# A nanobody against a Streptomyces PqqD family chaperone

Target, a PqqD family chaperone of lasso peptide biosynthesis: MPLSVSLAPDITSTRTPGGMILLNTRTGRYWQLNETGALILEHLLAGGSCTSAVAELRIRHPEAADRVEADTKALLSSLKSAKLVTS

Starting nanobody: EVQLVESGGGLVQPGGSLRLSCAASGRTSSIYKMAWFRQAPGQEREFVAGIILAFSFSLYADSVRGRFTNSRDNSKNTLYLQMNSLRAEDTAVYYCAAVVEESPDISTEPSDYDYWGQGTLVTVSS

In silico complex, binder last:
Amino acid sequence: MPLSVSLAPDITSTRTPGGMILLNTRTGRYWQLNETGALILEHLLAGGSCTSAVAELRIRHPEAADRVEADTKALLSSLKSAKLVTS
Amino acid sequence: EVQLVESGGGLVQPGGSLRLSCAASGRTSSIYKMAWFRQAPGQEREFVAGIILAFSFSLYADSVRGRFTNSRDNSKNTLYLQMNSLRAEDTAVYYCAAVVEESPDISTEPSDYDYWGQGTLVTVSS
Repeated sequence: MPLSVSLAPDITSTRTPGGMILLNTRTGRYWQLNETGALILEHLLAGGSCTSAVAELRIRHPEAADRVEADTKALLSSLKSAKLVTS
Repeated sequence: EVQLVESGGGLVQPGGSLRLSCAASGRTSSIYKMAWFRQAPGQEREFVAGIILAFSFSLYADSVRGRFTNSRDNSKNTLYLQMNSLRAEDTAVYYCAAVVEESPDISTEPSDYDYWGQGTLVTVSS
């Protein structure tokens, strides 16, 4: 079952060299992701699932294939905990 | 079991840059989160930046927004804090902290961190 992911209210994202910045425009707090994390979030925001994000990352980074699924799930959990995304 | 050693502090002029290092040793594979705190004379310890090591997911205090960046060297168990555009109010002893508890959030409370370094002094003088 695909899980739809959106940025939470007041959250903006900005692509940077090597990653992404997420800003809460109400509080001024911001978070940073590396390139891999940015790719995962962009995939999810485009309507992809965790499963399809994992599949794409395994293609891009076969050397890390063993950890990609666990890391992707952990990132999504952290984004939800920080109230950066809704699903 | 986990030891943290900070380095890279020093004297710098306003507008300058420094890079702090936190070298972790011991049972480093168990470290889940790391953070930088700072303490100026007469102040409480203040959160600066934190990171969940998976995907380098980082949170920064508003006071350092756009000026400080966490990064790490996966092969060396070392967390770096790049500090740019330094101001006099950044003068403090900077501490590295770590926790092994897996959880999705980055705590800004010093009491939530189990392991601490001895600190490195950063002085920004005009």

In the starting model, the binder's CDR2 and adjoining framework ran along the target's strand at Tyr30 to Gln32, while CDR3 met a target helix at Ser77 to Ser81. Numbering is sequential along each chain. All structures and binding effects here, however believable, were computed rather than measured. Each candidate carried replacements in the template, the best binder up to that point, and was compared with it.

## The CDR2 strand and its neighbours

Candidate 1 made L59V where the binder's Leu59 had rested against target Trp31. The calculation disfavored it and found no reliable binding mode. Valine may have been too short to cover the indole ring.

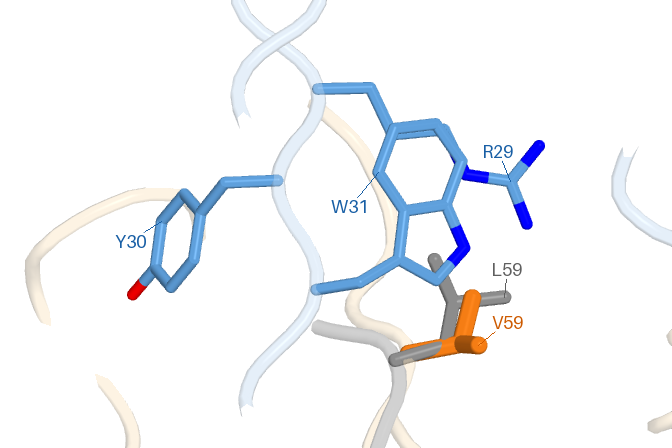
L59V near target Arg29, Tyr30 and Trp31, with the old side chain gray, the new one orange and target residues blue. These views use one predicted model apiece and draw its polar contacts as dashes; only those that persist from model to model count as bonds in the text.

Candidate 2 paired L59Y, again facing target Trp31, with Y32W in CDR1, where the tyrosine had grazed target Ala74. It was predicted to impair binding, and its placement was uncertain. Either larger ring could have caused crowding.

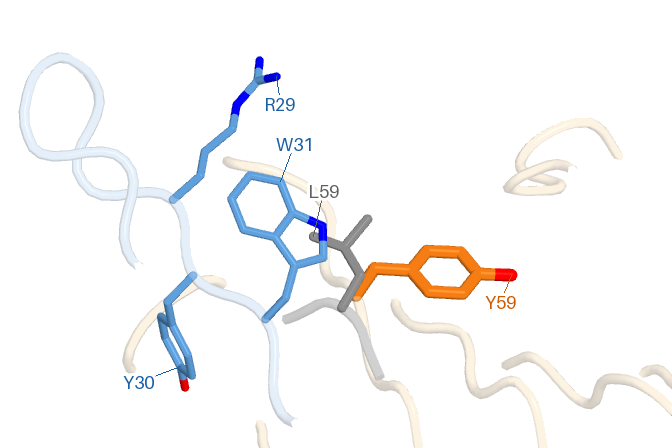
L59Y near target Arg29, Tyr30 and Trp31.

Candidate 3 combined F55S and S58Y. The binder's Phe55 had hydrogen-bonded through its backbone to target Asn34 and nestled among target Thr36, Gly37, Ile40, Asp71, Thr72 and Leu75; its Ser58 had paired backbones with target Gln32. By the model, this candidate was less likely to bind. No dependable complex emerged, perhaps because serine could not fill the ring's space, though S58Y may have contributed.

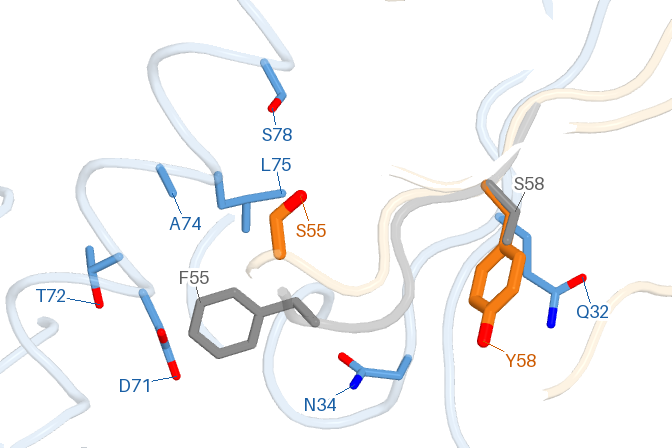
F55S and S58Y with target Gln32, Asn34, Asp71 and Leu75.

In candidate 4, S58A and L59I changed the residues facing target Gln32 and Trp31, respectively. The pair was disfavored by the calculation, with no settled orientation. Alanine can make the same backbone bonds as serine, so side-chain fit was a plausible cause.

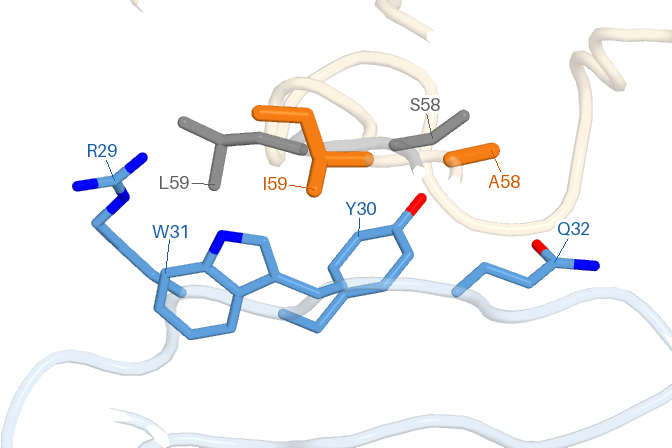
L59I and S58A along target Arg29 to Gln32.

Candidate 5 carried Y32M, at the light contact with target Ala74, and S56T, where serine had leaned on target Asn34. Predicted binding suffered, and the model could not place the nanobody reliably. Threonine's branch may have crowded the turn, but its effect was not isolated.

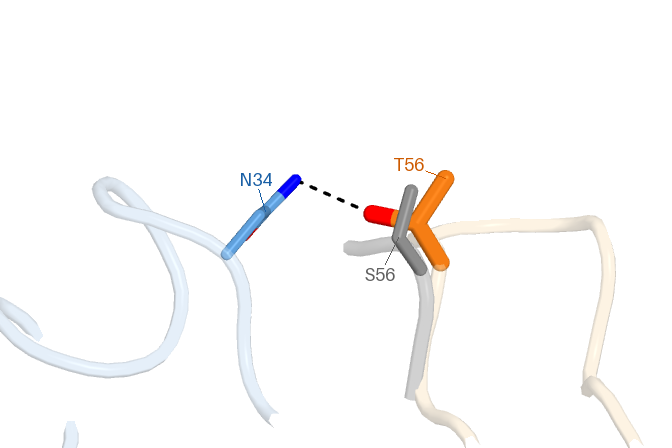
S56T beside target Asn34.

## The target's helix and hydrophobic patch

Candidate 6 was P104M. This CDR3 proline had lain against target Ser77 and Ser81, with a backbone hydrogen bond to target Ser78. The replacement was predicted to impair binding and left the docking uncertain. Proline's rigidity probably helped shape the loop against the helix.

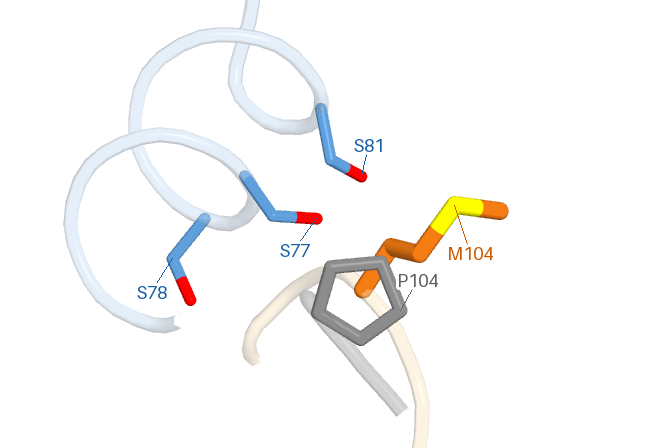
P104M with target Ser77, Ser78 and Ser81.

Candidate 7, F57Y, altered a ring enclosed by target Trp31, Leu33, Leu75, Ser78, Leu79 and Leu84. The model judged it less likely to bind and offered no trustworthy arrangement. The added hydroxyl presumably lacked room or a polar partner in this largely hydrophobic pocket.

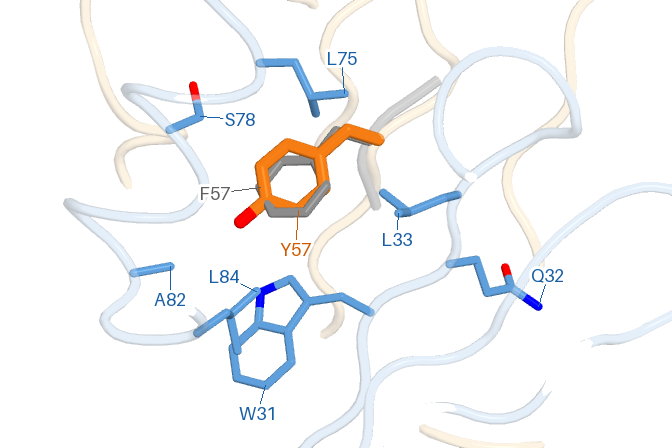
F57Y among target Trp31, Leu33, Leu75, Ser78 and Leu84.

## The CDR2 turn and CDR3

Candidate 8 joined S56G, at the contact with target Asn34, to D105Q, where aspartate had only brushed target Ser81. The calculation favored it, and it became the template. The binder's Gln105 now hydrogen-bonded to target Ser81, while its Gly56 lightly touched target Gln32 to Asn34. Binder Ala54 gained a backbone hydrogen bond to target Asn34, and binder Asp62 a salt bridge to target Arg29. Binder Phe55 traded target Gly37 and Ile40 for Ala74, and binder Phe57 left target Leu79. A more flexible turn, longer reach at 105, or both could explain the gain.

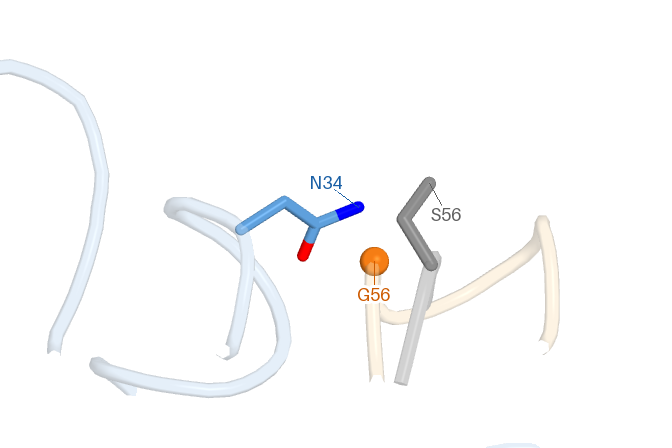
S56G beside target Asn34.

Candidate 9 made F55Y and Q105E. The phenylalanine had contacted target Asp71, Ala74 and Leu75, and the glutamine had bonded to target Ser81. The pair was predicted to improve binding and was carried forward. The binder's Tyr55 stayed against target Ala74 and Leu75 and added hydrogen bonds to target Ser78 and the Ala74 backbone. Its Glu105 kept the bond to target Ser81 and also packed against it. Tyrosine seemed suited to this partly polar surface, although either replacement could have helped.

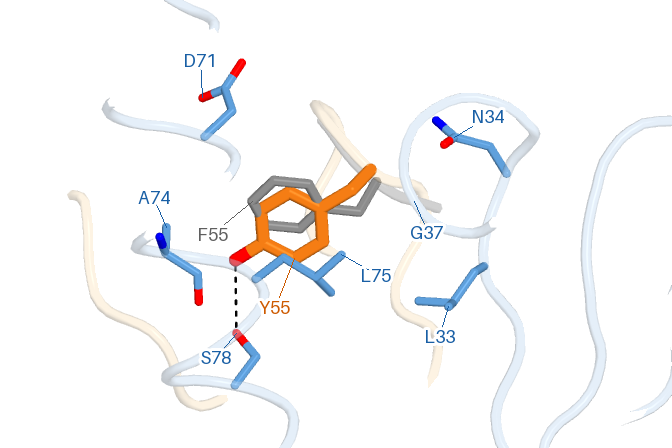
F55Y with target Asn34, Ala74, Leu75 and Ser78.

Candidate 10 introduced Y55N and F57W, replacing the rings against the target's Ala74 and Leu75 and its Trp31 pocket, respectively. It was far less likely to bind, by the model, and had no well-defined position. Asparagine may have underfilled one site, or tryptophan overfilled the other.

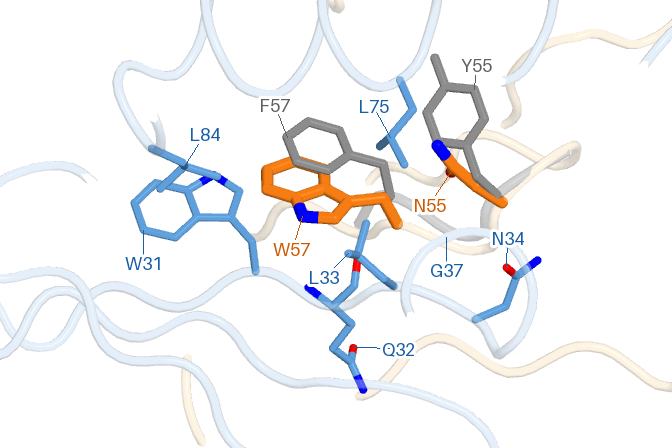
F57W and Y55N, laid onto the template's pose, near target Trp31, Leu33, Leu75 and Leu84.

Candidate 11 combined S58A, at the backbone pairing with target Gln32, and E105V, at the hydrogen bond to target Ser81. The calculation strongly disfavored it, yielding no credible complex. Valine's side chain cannot hydrogen-bond, which may have mattered, but S58A remained a suspect too.

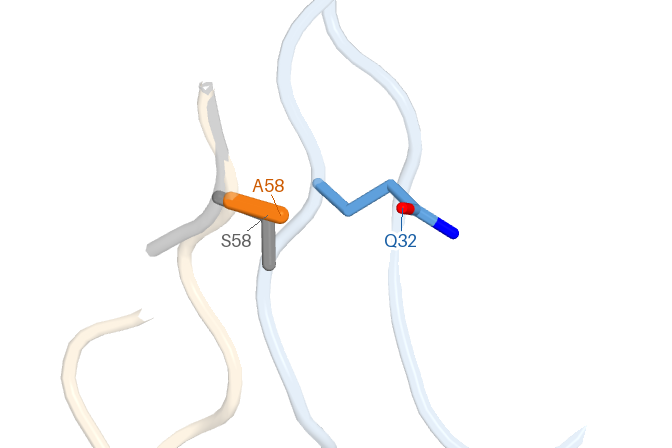
S58A, laid onto the template's pose, beside target Gln32.

In candidate 12, Y55F removed the hydroxyl near target Ala74 and Ser78, and S58N changed the residue paired with target Gln32. Binding was predicted to be greatly impaired. The binder's Asn58 preserved the pairing, and its Phe55 contacted target Asp71, Ala74 and Leu75, but the hydrogen bonds to the helix vanished. That loss was a likely cause, though S58N was not tested separately.

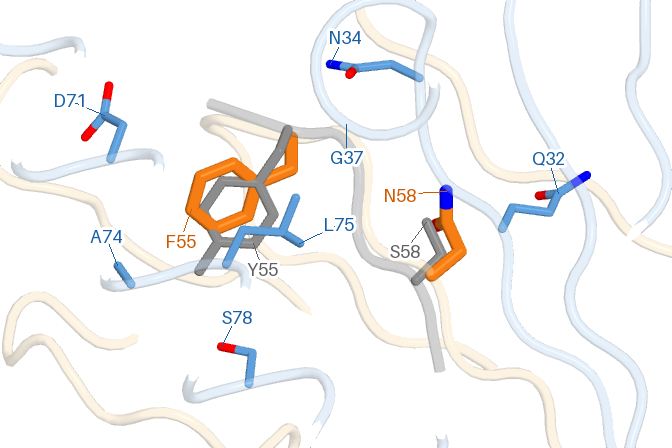
Y55F and S58N with target Gln32, Ala74, Leu75 and Ser78.

## The CDR3 flank and position 55

Candidate 13 made T108E at a threonine with no consistent target contact. By the model it was more likely to bind, and it became the template. The binder's Glu108 formed a salt bridge with target Arg29, while its Asp62 lost one. Binder Phe57 regained target Leu75, binder Tyr60 regained backbone pairing with target Tyr30, and the bonding to target Asn34 rearranged. The new charge probably anchored CDR3 to the target's strand.

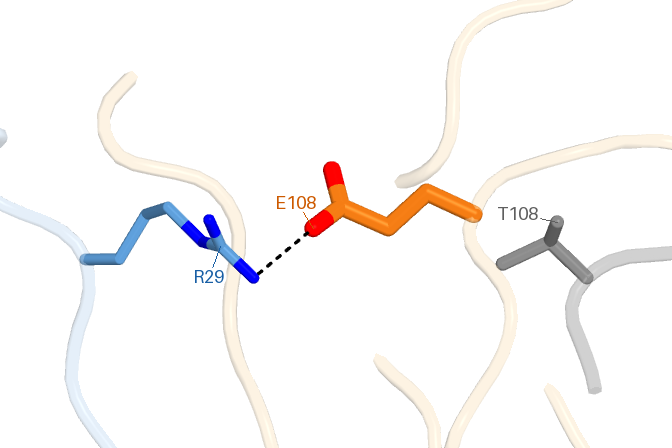
T108E with target Arg29.

Candidate 14 paired Y55G, at the ring against target Ala74, Leu75 and Ser78, with D112E, at a residue lacking any lasting contact. It was heavily disfavored by the calculation. The binder's Gly55 made only a backbone bond to target Asn34, its Glu112 found no partner, and its framework lost contacts with target Gly28 and Tyr30. The missing ring seemed the likelier cause.

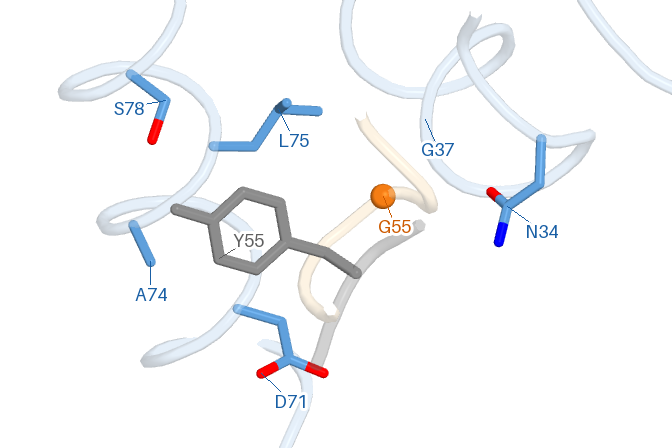
Y55G with target Asn34, Ala74, Leu75 and Ser78.

Candidate 15 carried A54H and Y55H. The alanine had skimmed target Arg67 and Asp71, and the tyrosine had bonded to the target helix. The pair was predicted to impair binding sharply. The binder's His54 just reached target Asp71; its His55 still covered target Ala74 and Leu75 but made no hydrogen bonds to the helix. The shorter ring may have fallen short of those partners.

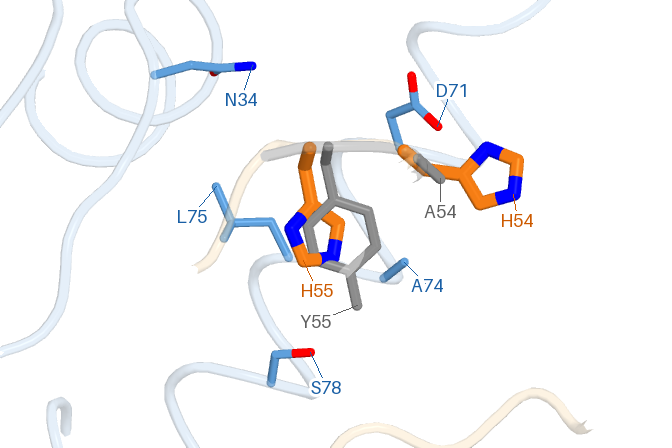
Y55H and A54H with target Asp71, Ala74, Leu75 and Ser78.

Candidate 16 made Y55D and L59I, at the contacts with the target's helix and Trp31, respectively. The model rated it much less likely to bind and could not settle on a placement. Aspartate lacked a ring and may have been repelled by target Asp71, while isoleucine may have fitted poorly.

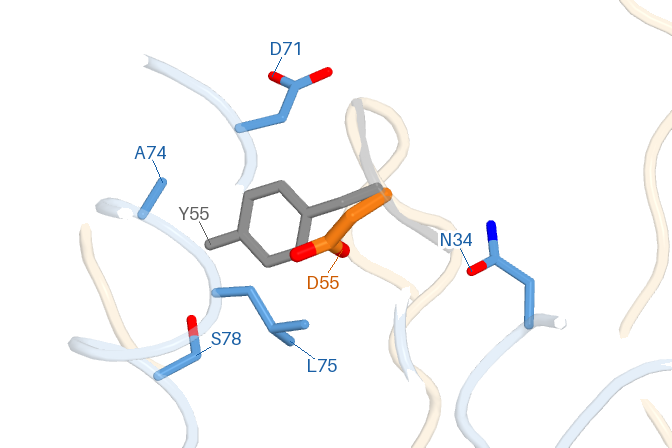
Y55D, laid onto the template's pose, near target Asp71, Ala74, Leu75 and Ser78.

## The whole interface

Candidate 13 was the best overall, differing from the start by F55Y, S56G, D105E and T108E. It was predicted to bind far better than the starting nanobody, with a confidently modelled interface.

Final sequence: EVQLVESGGGLVQPGGSLRLSCAASGRTSSIYKMAWFRQAPGQEREFVAGIILAYGFSLYADSVRGRFTNSRDNSKNTLYLQMNSLRAEDTAVYYCAAVVEESPEISEEPSDYDYWGQGTLVTVSS

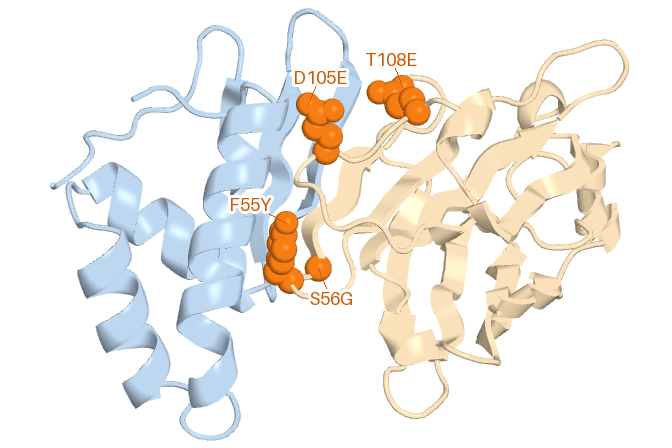
The final complex, with the target pale blue, the binder pale orange and side chains that differ from the start as orange spheres.

Against this target, the predictions favored a binder whose Ser58 and Tyr60 paired backbones with target Gln32 and Tyr30, supported by framework contacts around target Gly28 and Tyr30. Hydrophobic fit was best with binder Phe57 in the pocket and Leu59 on target Trp31. The target helix suited a hydrogen-bonding ring at binder position 55 (tyrosine), proline at 104, and a long polar side chain at 105 (glutamate). Glycine at binder position 56 accompanied a gain, and glutamate at 108 complemented target Arg29.

The clearest things to avoid, by the model, were tyrosine at binder position 57, valine at 59 and methionine at 104, each tested alone. Replacing binder Tyr55 or Ser58 was also consistently disfavored, though always alongside another replacement.